# Side-chain replacements in a nanobody against an eL8/eL30/eS12/Gadd45 domain protein

The target was a ribosomal protein eL8/eL30/eS12/Gadd45 domain-containing protein from Limosilactobacillus.

Target sequence, possibly one domain of the protein: MIKNKRQTMNLLGIARRAQKVVSGEATVLKAIQTQSVRLVFLAQDAGSATSKKFNDKCAYYNVPLNQSFTKLELSQAIGQSRTVIGITQSGFARKFEELLAMD

Starting nanobody, numbered sequentially along the chain: QVQLVESGGGLVQAGGSLRLSCAASGRTSSIYNVGWFRQAPGKERDIVAAIRWSDGGPYYADSVKGRFTISRDNAKNTVYLQMNSLKPEDTAVYYCNALVRTRLPGTWYSSWGQGTQVTVSS

Computed backbone of the complex, before any changes:
């Protein structure tokens, strides 16, 4: 069970409204490589090739990755249909990691 | 369940060198990457360098390439950051971070050290 799921989804909405979110595969991939994201959410139901790509890139560039939420859940949280979301502000990223690390 | 302890910070003149250490303990076999981040007052915490645990493959931020070297001592579970040709803009609290990978995608976490202050005077 994902601990603090509701709180995490609410925080995602807040981060989007504060303009501290980037989304979309090409955009987030570039942001990982340029170190402009601090945490990546990747849909748990993403395809295997996409999952491998983002797992490998996040690990290489030392960016935390969470793959605990479905595309539907992520999309509902930010109000857009998205498979991958990047958090650009370290303050938000730390709050997410606190909420999720207790799992 | 991974603990990180930084050391080696201090005051140094511009052009000087320091070597930071990050000693990892606990379930260190689960570590995938270790990275160094830094945060100056009023600024975001930014990556400086990272090293892949499996093969020692390094990453460096553009601002430190050619001046900083990240390395690892496998026997001691310790990661080093050799910082040469230091500049006043390198002044920050330096944090060690470990990415701890699980067997399953979507269940991993960061472990952070307490930080060590580096001050570079002009």
């Amino acid at each position: 069970m994902i601990k603090n799921k509701r709180q995490t989804m609410n925080l995602l909405g807040i981060a989007r409204r504060a303009q501290k979110v980037v989304s979309g595969e090409a955009t987030v991939l570039k942001a990982i490589q340029t170190q402009s994201v601090r945490l990546v959410f990747l849909a748990q139901d993403a395809g295997s090739a996409t999952s491998k790509k983002f797992n490998d890139k996040c690990a290489y560039y030392n960016v935390p990755l969470n793959q605990s939420f479905t595309k539907l859940e992520l999309s509902q949280a930010i109000g857009q249909s998205r498979t991958v979301i990047g958090i650009t502000q370290s303050g938000f990223a730390r709050k997410f990691e606190e909420l999720l690390a207790m799992d | 369940q991974v603990q990180l302890v930084e050391s080696g910070g201090g005051l140094v003149q511009a052009g000087g060198s320091l070597r930071l250490s990050c000693a990892a303990s606990g379930r260190t076999s689960s570590i995938y990457n270790v990275g160094w981040f830094r945060q100056a007052p009023g600024k975001e915490r930014d990556i400086v360098a990272a090293i892949r645990w499996s093969d020692g493959g390094p990453y460096y931020a553009d601002s430190v390439k050619g001046r900083f070297t990240i390395s690892r001592d496998n026997a001691k579970n310790t990661v080093y950051l050799q910082m040469n040709s230091l500049k006043p803009e390198d002044t920050a609290v330096y944090y060690c971070n470990a990415l701890v990978r699980t067997r399953l995608p979507g269940t991993w976490y960061s472990s952070w050290g307490q930080g060590t202050q580096v001050t570079v005077s002009s």

All structures and binding outcomes were computed, not measured.

## CDR1 and CDR3 around target Asn62

The first variant, V34L+S110Y, was predicted to bind better than the starting design and became the incumbent. In CDR3, Ser110 had hydrogen-bonded to target Glu97. The larger Tyr110 packed against target Asn62 and Pro64 and hydrogen-bonded to the Asn62 backbone. In CDR1, Val34 had only grazed Asn62, and Leu34 made no lasting target contact. The binder's framework Ile47 also came to rest against Asn62. The new contacts may have helped, but the gain could not be assigned to either replacement.

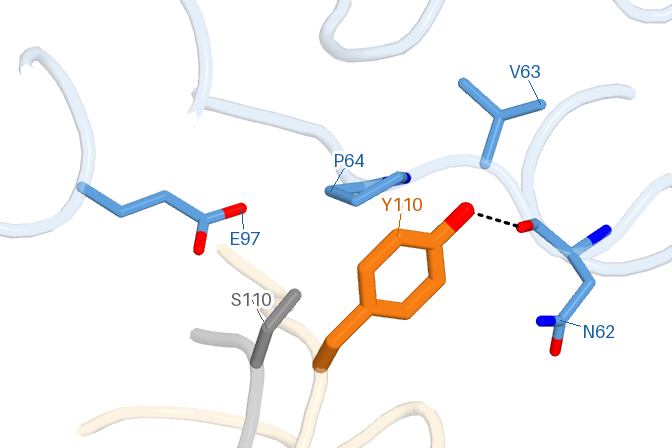
S110Y beside target Asn62, Val63, Pro64 and Glu97, with the old side chain in gray, the new one in orange and target residues in blue. Throughout, dashed lines are the polar contacts of just the one model drawn; a bond that most other predictions lack is treated as absent in the text.

N97D+R103K, both in CDR3, was strongly disfavored by the calculation, and the incumbent was kept. The variant had no reliable pose. Binder Asn97 had hydrogen-bonded to target Asn62, whereas Arg103 had only brushed target Asp103. Aspartate is shaped like asparagine but carries a charge and lacks the amide hydrogen-bond donor. It was therefore the likelier cause, although this pair alone could not establish that.

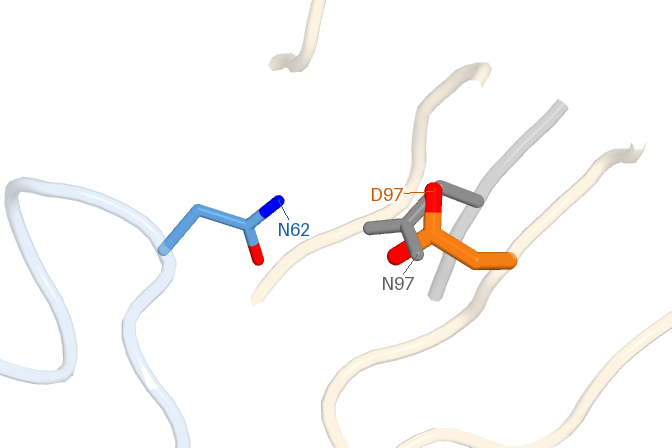
N97D with target Asn62.

## CDR2 and the target's helix and loop

A50F was predicted to stabilize the complex and was carried forward. Binder Ala50 had reached only target Asn62, while Phe50 also packed against Tyr60 and Tyr61 at the end of the adjoining helix. Binder Arg52 gained a hydrogen bond to Tyr60, and Asn33 packed against Asn62. Some packing was lost, including that of binder Ile47 on Asn62 and Tyr59 on Tyr61. The phenyl ring probably covered this aromatic patch more fully than a methyl group could.

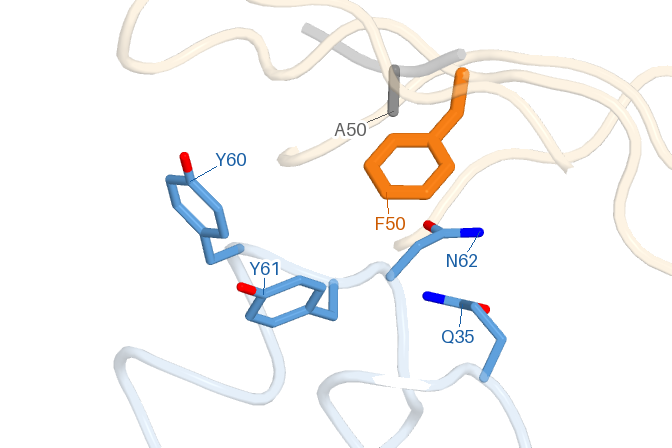
A50F with target Gln35, Tyr60, Tyr61 and Asn62.

With Y59H, the nanobody was less likely to bind, by the model, so Tyr59 stayed. This CDR2 tyrosine had packed against target Gln35, which the smaller histidine scarcely reached. Binder Ile47 lost its hold on Gln35 too, although Tyr110 gained packing against target Glu97. The longer aromatic side chain appeared better suited to spanning the gap.

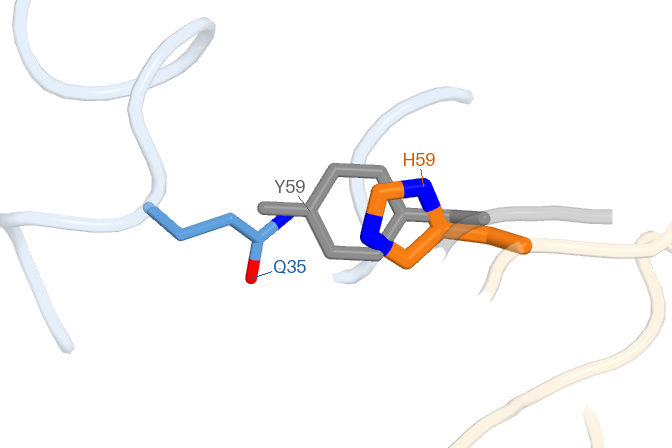
Y59H with target Gln35.

G57S+W108V was predicted to boost binding and became the incumbent. Neither glycine nor serine at CDR2 position 57 held a steady contact with the target. In CDR3, Trp108 had packed against target Asn55, Ala59 and Leu65. Val108 gave up that packing but retained the backbone-to-backbone hydrogen bond with Leu65. Binder Arg52 shifted its hydrogen bond from the side chain of target Tyr60 to its backbone, and Ile47 left Gln35. These contacts did not explain the gain, and the two replacements were not tested separately.

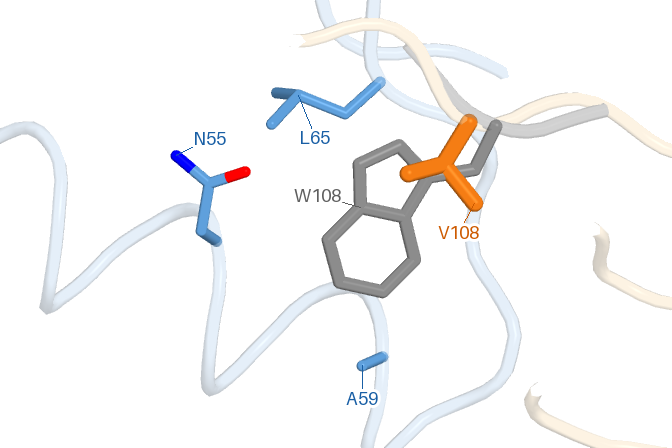
W108V with target Asn55, Ala59 and Leu65.

## CDR3 along the target's Asn62–Ser68 loop

V108R+Y110S left predicted binding about the same, and the incumbent stood. Arg108 kept the backbone bond to target Leu65, packed against Asn55 and Ala59, and hydrogen-bonded to both the side chain and backbone of Asn55. Ser110 lost the tyrosine's contacts with target Asn62 and Pro64, forming a backbone hydrogen bond to Glu97 instead. Either the gains and losses offset each other, or neither replacement mattered much.

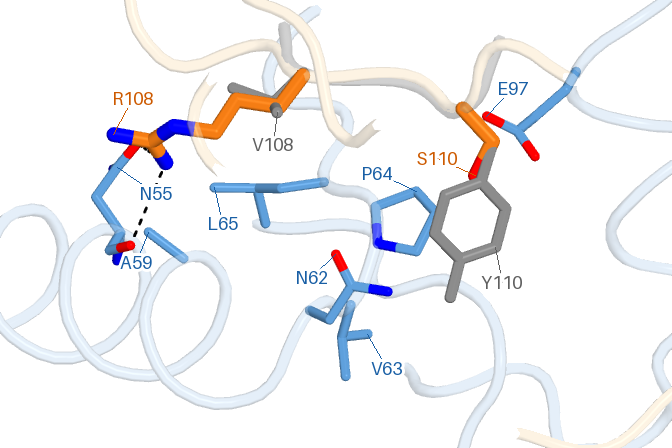
V108R+Y110S with target Asn55, Ala59, Asn62, Pro64, Leu65 and Glu97.

The calculation was essentially indifferent to T107L, which was not retained. Binder Thr107 had lain in light contact with target residues Leu65 through Ser68. Leu107 packed against Asn66, but the binder's Tyr109 stopped doing so, and Tyr32 gained contact with target Ala59. The added hydrophobic bulk seemed to redistribute packing without a net benefit.

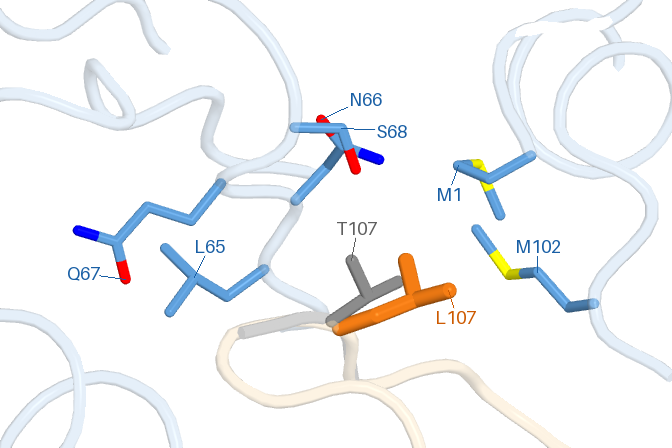
T107L with target Leu65, Asn66, Gln67 and Ser68.

R103K alone was predicted to bind about as well as the incumbent, so Arg103 remained. Lysine preserved the positive charge and lost only a marginal contact with target Asp103. This pointed to N97D as the source of the earlier large loss, though the two variants were built on different incumbents.

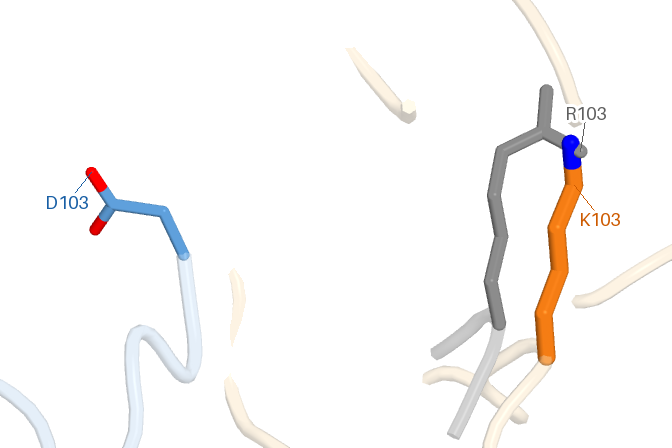
R103K with target Asp103.

Y110S by itself also made no appreciable difference to predicted binding and was not adopted. Serine again exchanged the contacts with target Asn62 and Pro64 for a backbone hydrogen bond to Glu97. Binder Arg45 and Ile47 gained packing against target Arg94 and Gln35, respectively, while Tyr109 left target Asn66 and Gln1 left Asp103. The tyrosine was thus dispensable in this background, which cautioned against crediting it with the first variant's gain.

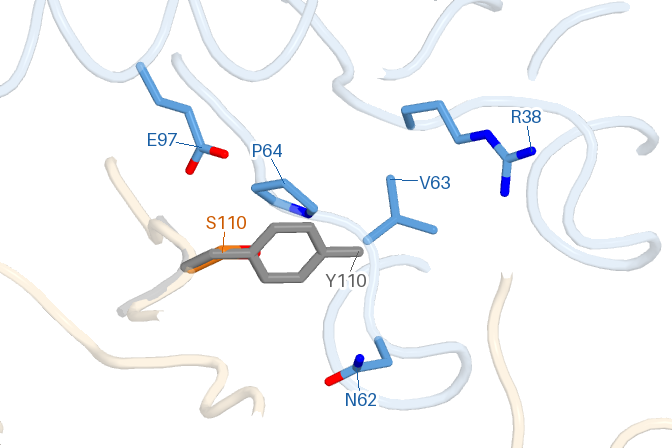
Y110S with target Arg38, Asn62, Pro64 and Glu97.

## The target surface from Ala59 to Pro64

L99K+Y110H was predicted to bind far worse than the incumbent and was discarded. No dependable pose emerged. In CDR3, Leu99 had packed against target Ala59, Asn62 and Pro64, with Tyr110 sharing the last two. Because position 110 had tolerated serine, suspicion fell mainly on lysine, whose charge would be costly to bury in a site fitted by leucine. A contribution from histidine could not be excluded.

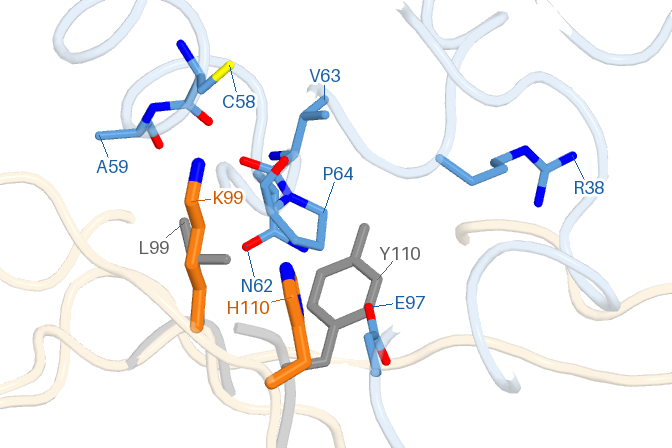
L99K+Y110H laid onto the incumbent's pose, with target Ala59, Asn62, Pro64 and Glu97.

For F50L+R52Y in CDR2, the model indicated a much lower likelihood of binding, and the incumbent was unchanged. This variant also could not be placed reliably. Binder Phe50 had packed against target Tyr61 and Asn62, while Arg52 had lain against Tyr60 and hydrogen-bonded to its backbone. Leucine lacks the flat ring, and tyrosine lacks arginine's flexible, positively charged reach toward backbone carbonyls. Either change, or both, could have undone the fit.

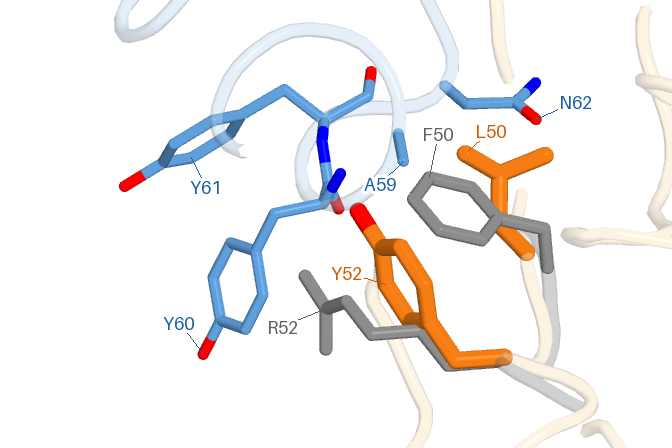
F50L+R52Y laid onto the incumbent's pose, with target Ala59, Tyr60, Tyr61 and Asn62.

## CDR3 between the target's loop and C-terminal helix

Y109L was favored by the calculation and became the incumbent. Binder Tyr109 had packed against target Leu39, Asn66 and Leu100 and hydrogen-bonded to Asn66. Leu109 settled instead against Glu97, Leu100 and Ala101 on the C-terminal helix. Binder Thr107 took over hydrogen bonding to Asn66, and Tyr110 added a backbone hydrogen bond to Glu97. A compact aliphatic side chain apparently suited this largely nonpolar helix face, while its neighbors satisfied the nearby polar groups.

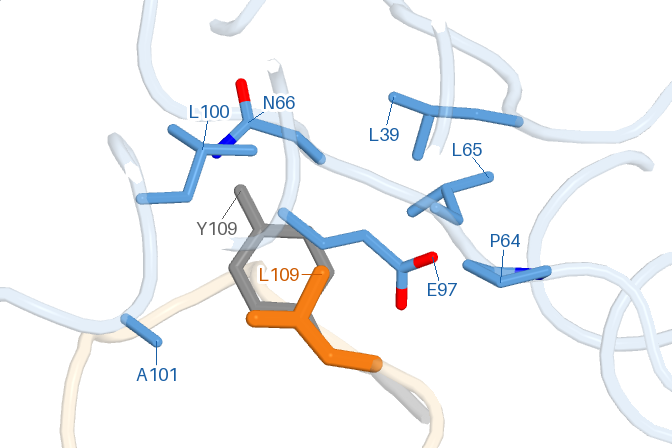
Y109L with target Leu39, Asn66, Glu97, Leu100 and Ala101.

G106P was predicted to diminish binding and was dropped. Binder Gly106 had formed a backbone-to-backbone hydrogen bond with target Gln67. Pro106 lost it and made only glancing contact with Ser68. Binder Thr107 also lost its hydrogen bond to Ser68, despite new packing against Asn66. Proline has no backbone NH and restricts the chain's conformation, either of which could have disturbed the pairing of the two loops.

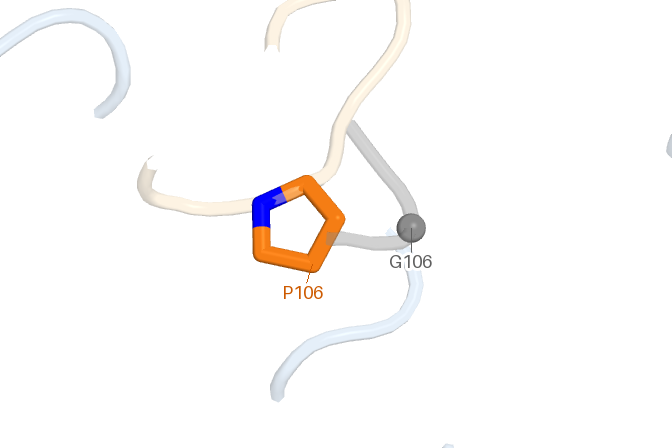
G106P, with the old binder laid onto the new pose and no target residue close enough to be drawn.

## CDR3 and CDR1 near target Asn55 to Pro64

L99H was predicted to destabilize the complex severely, and Leu99 was retained. The leucine had packed against target Asn62 and Pro64, but histidine made no stable target contact. The hydrogen bonds from binder Asn97 to target Asn62 and from Tyr110 to Glu97 also disappeared. This single replacement suggested that a flat, polar ring fitted the site poorly and that Leu99 helped to position the surrounding contacts.

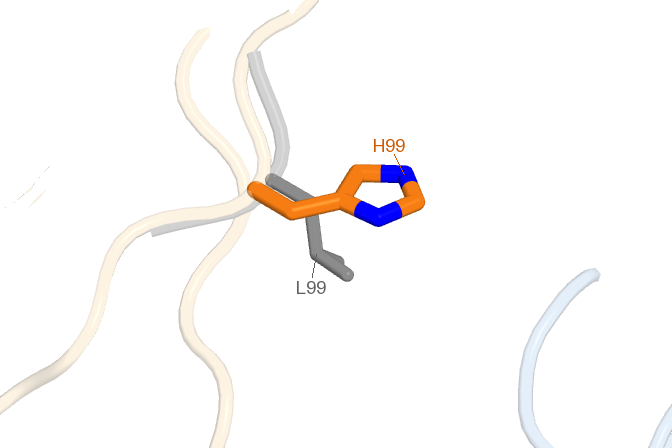
L99H, with the old binder laid onto the new pose and no target residue near enough to be shown.

V108R on its own was neither favored nor disfavored to any real degree, and Val108 stayed. Arginine again packed against target Asn55 and hydrogen-bonded to its side chain and backbone. These bonds may merely have replaced bonds to water. Tryptophan, valine and arginine had all kept the backbone bond to target Leu65, which appeared to be the position's constant role.

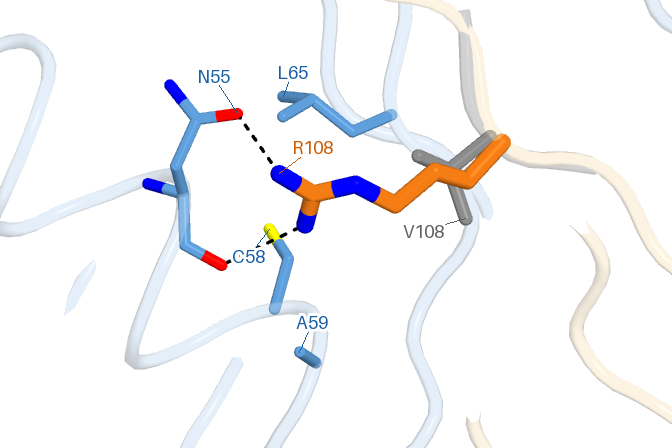
V108R with target Asn55, Cys58, Ala59 and Leu65.

N33E+L99F was predicted to diminish binding sharply and was not carried forward. The model found no trustworthy pose. In CDR1, Asn33 had hydrogen-bonded to target Asn62 and the backbone of Ala59, and glutamate cannot donate to a backbone carbonyl as an amide can. Phenylalanine kept position 99 nonpolar but may have been too bulky for leucine's place against target Asn62 and Pro64. The two effects could not be separated.

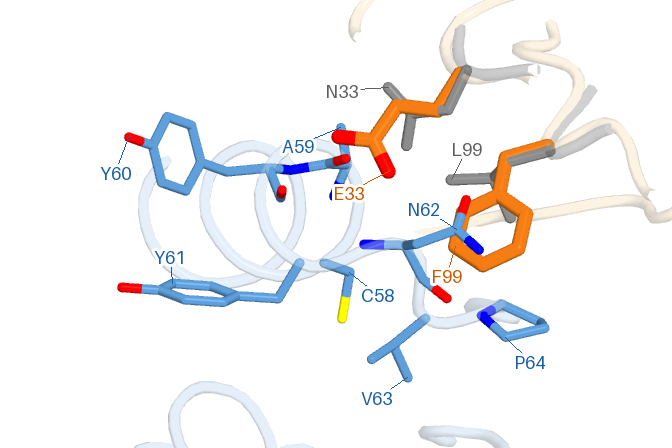
N33E+L99F laid onto the incumbent's pose, with target Ala59, Tyr60, Tyr61, Asn62 and Pro64.

## The complete interface

The best design overall was the incumbent established by Y109L, carrying V34L+A50F+G57S+W108V+Y109L+S110Y. It was predicted to bind far better than the starting nanobody, with a confidently modelled interface.

Final sequence: QVQLVESGGGLVQAGGSLRLSCAASGRTSSIYNLGWFRQAPGKERDIVAFIRWSDGSPYYADSVKGRFTISRDNAKNTVYLQMNSLKPEDTAVYYCNALVRTRLPGTVLYSWGQGTQVTVSS

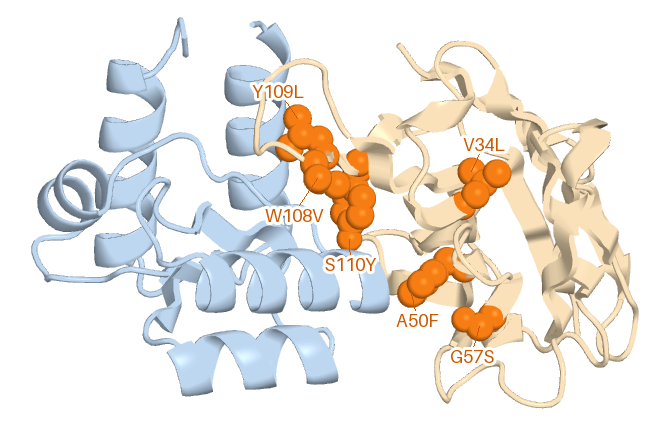
The whole final complex, with the target in pale blue, the binder in pale orange and the side chains that differ from the start as orange spheres.

The predictions favored a binder centered on target Asn62, with neutral amides at binder positions 33 and 97 for hydrogen bonding and leucine at 99 against Asn62 and Pro64. Next to this center, they favored phenylalanine at 50 against target Tyr61, accompanied by Arg52 at Tyr60, and tyrosine over histidine at 59.

In CDR3, the favored arrangement paired the backbones of Gly106 and Val108 with target Gln67 and Leu65, and set leucine at 109 against the helix bearing target Leu100 and Ala101. The tested side chains at binder positions 103, 107 and 110, and arginine at 108, offered no predicted advantage over the incumbent. Framework Glu44 and Asp46 formed salt bridges with target Arg38, but their importance was not tested.

The calculations argued most directly against histidine at binder position 99 and proline at 106. Paired replacements also cautioned against acidic residues at 33 or 97, lysine or phenylalanine at 99, and giving up Phe50 and Arg52 together.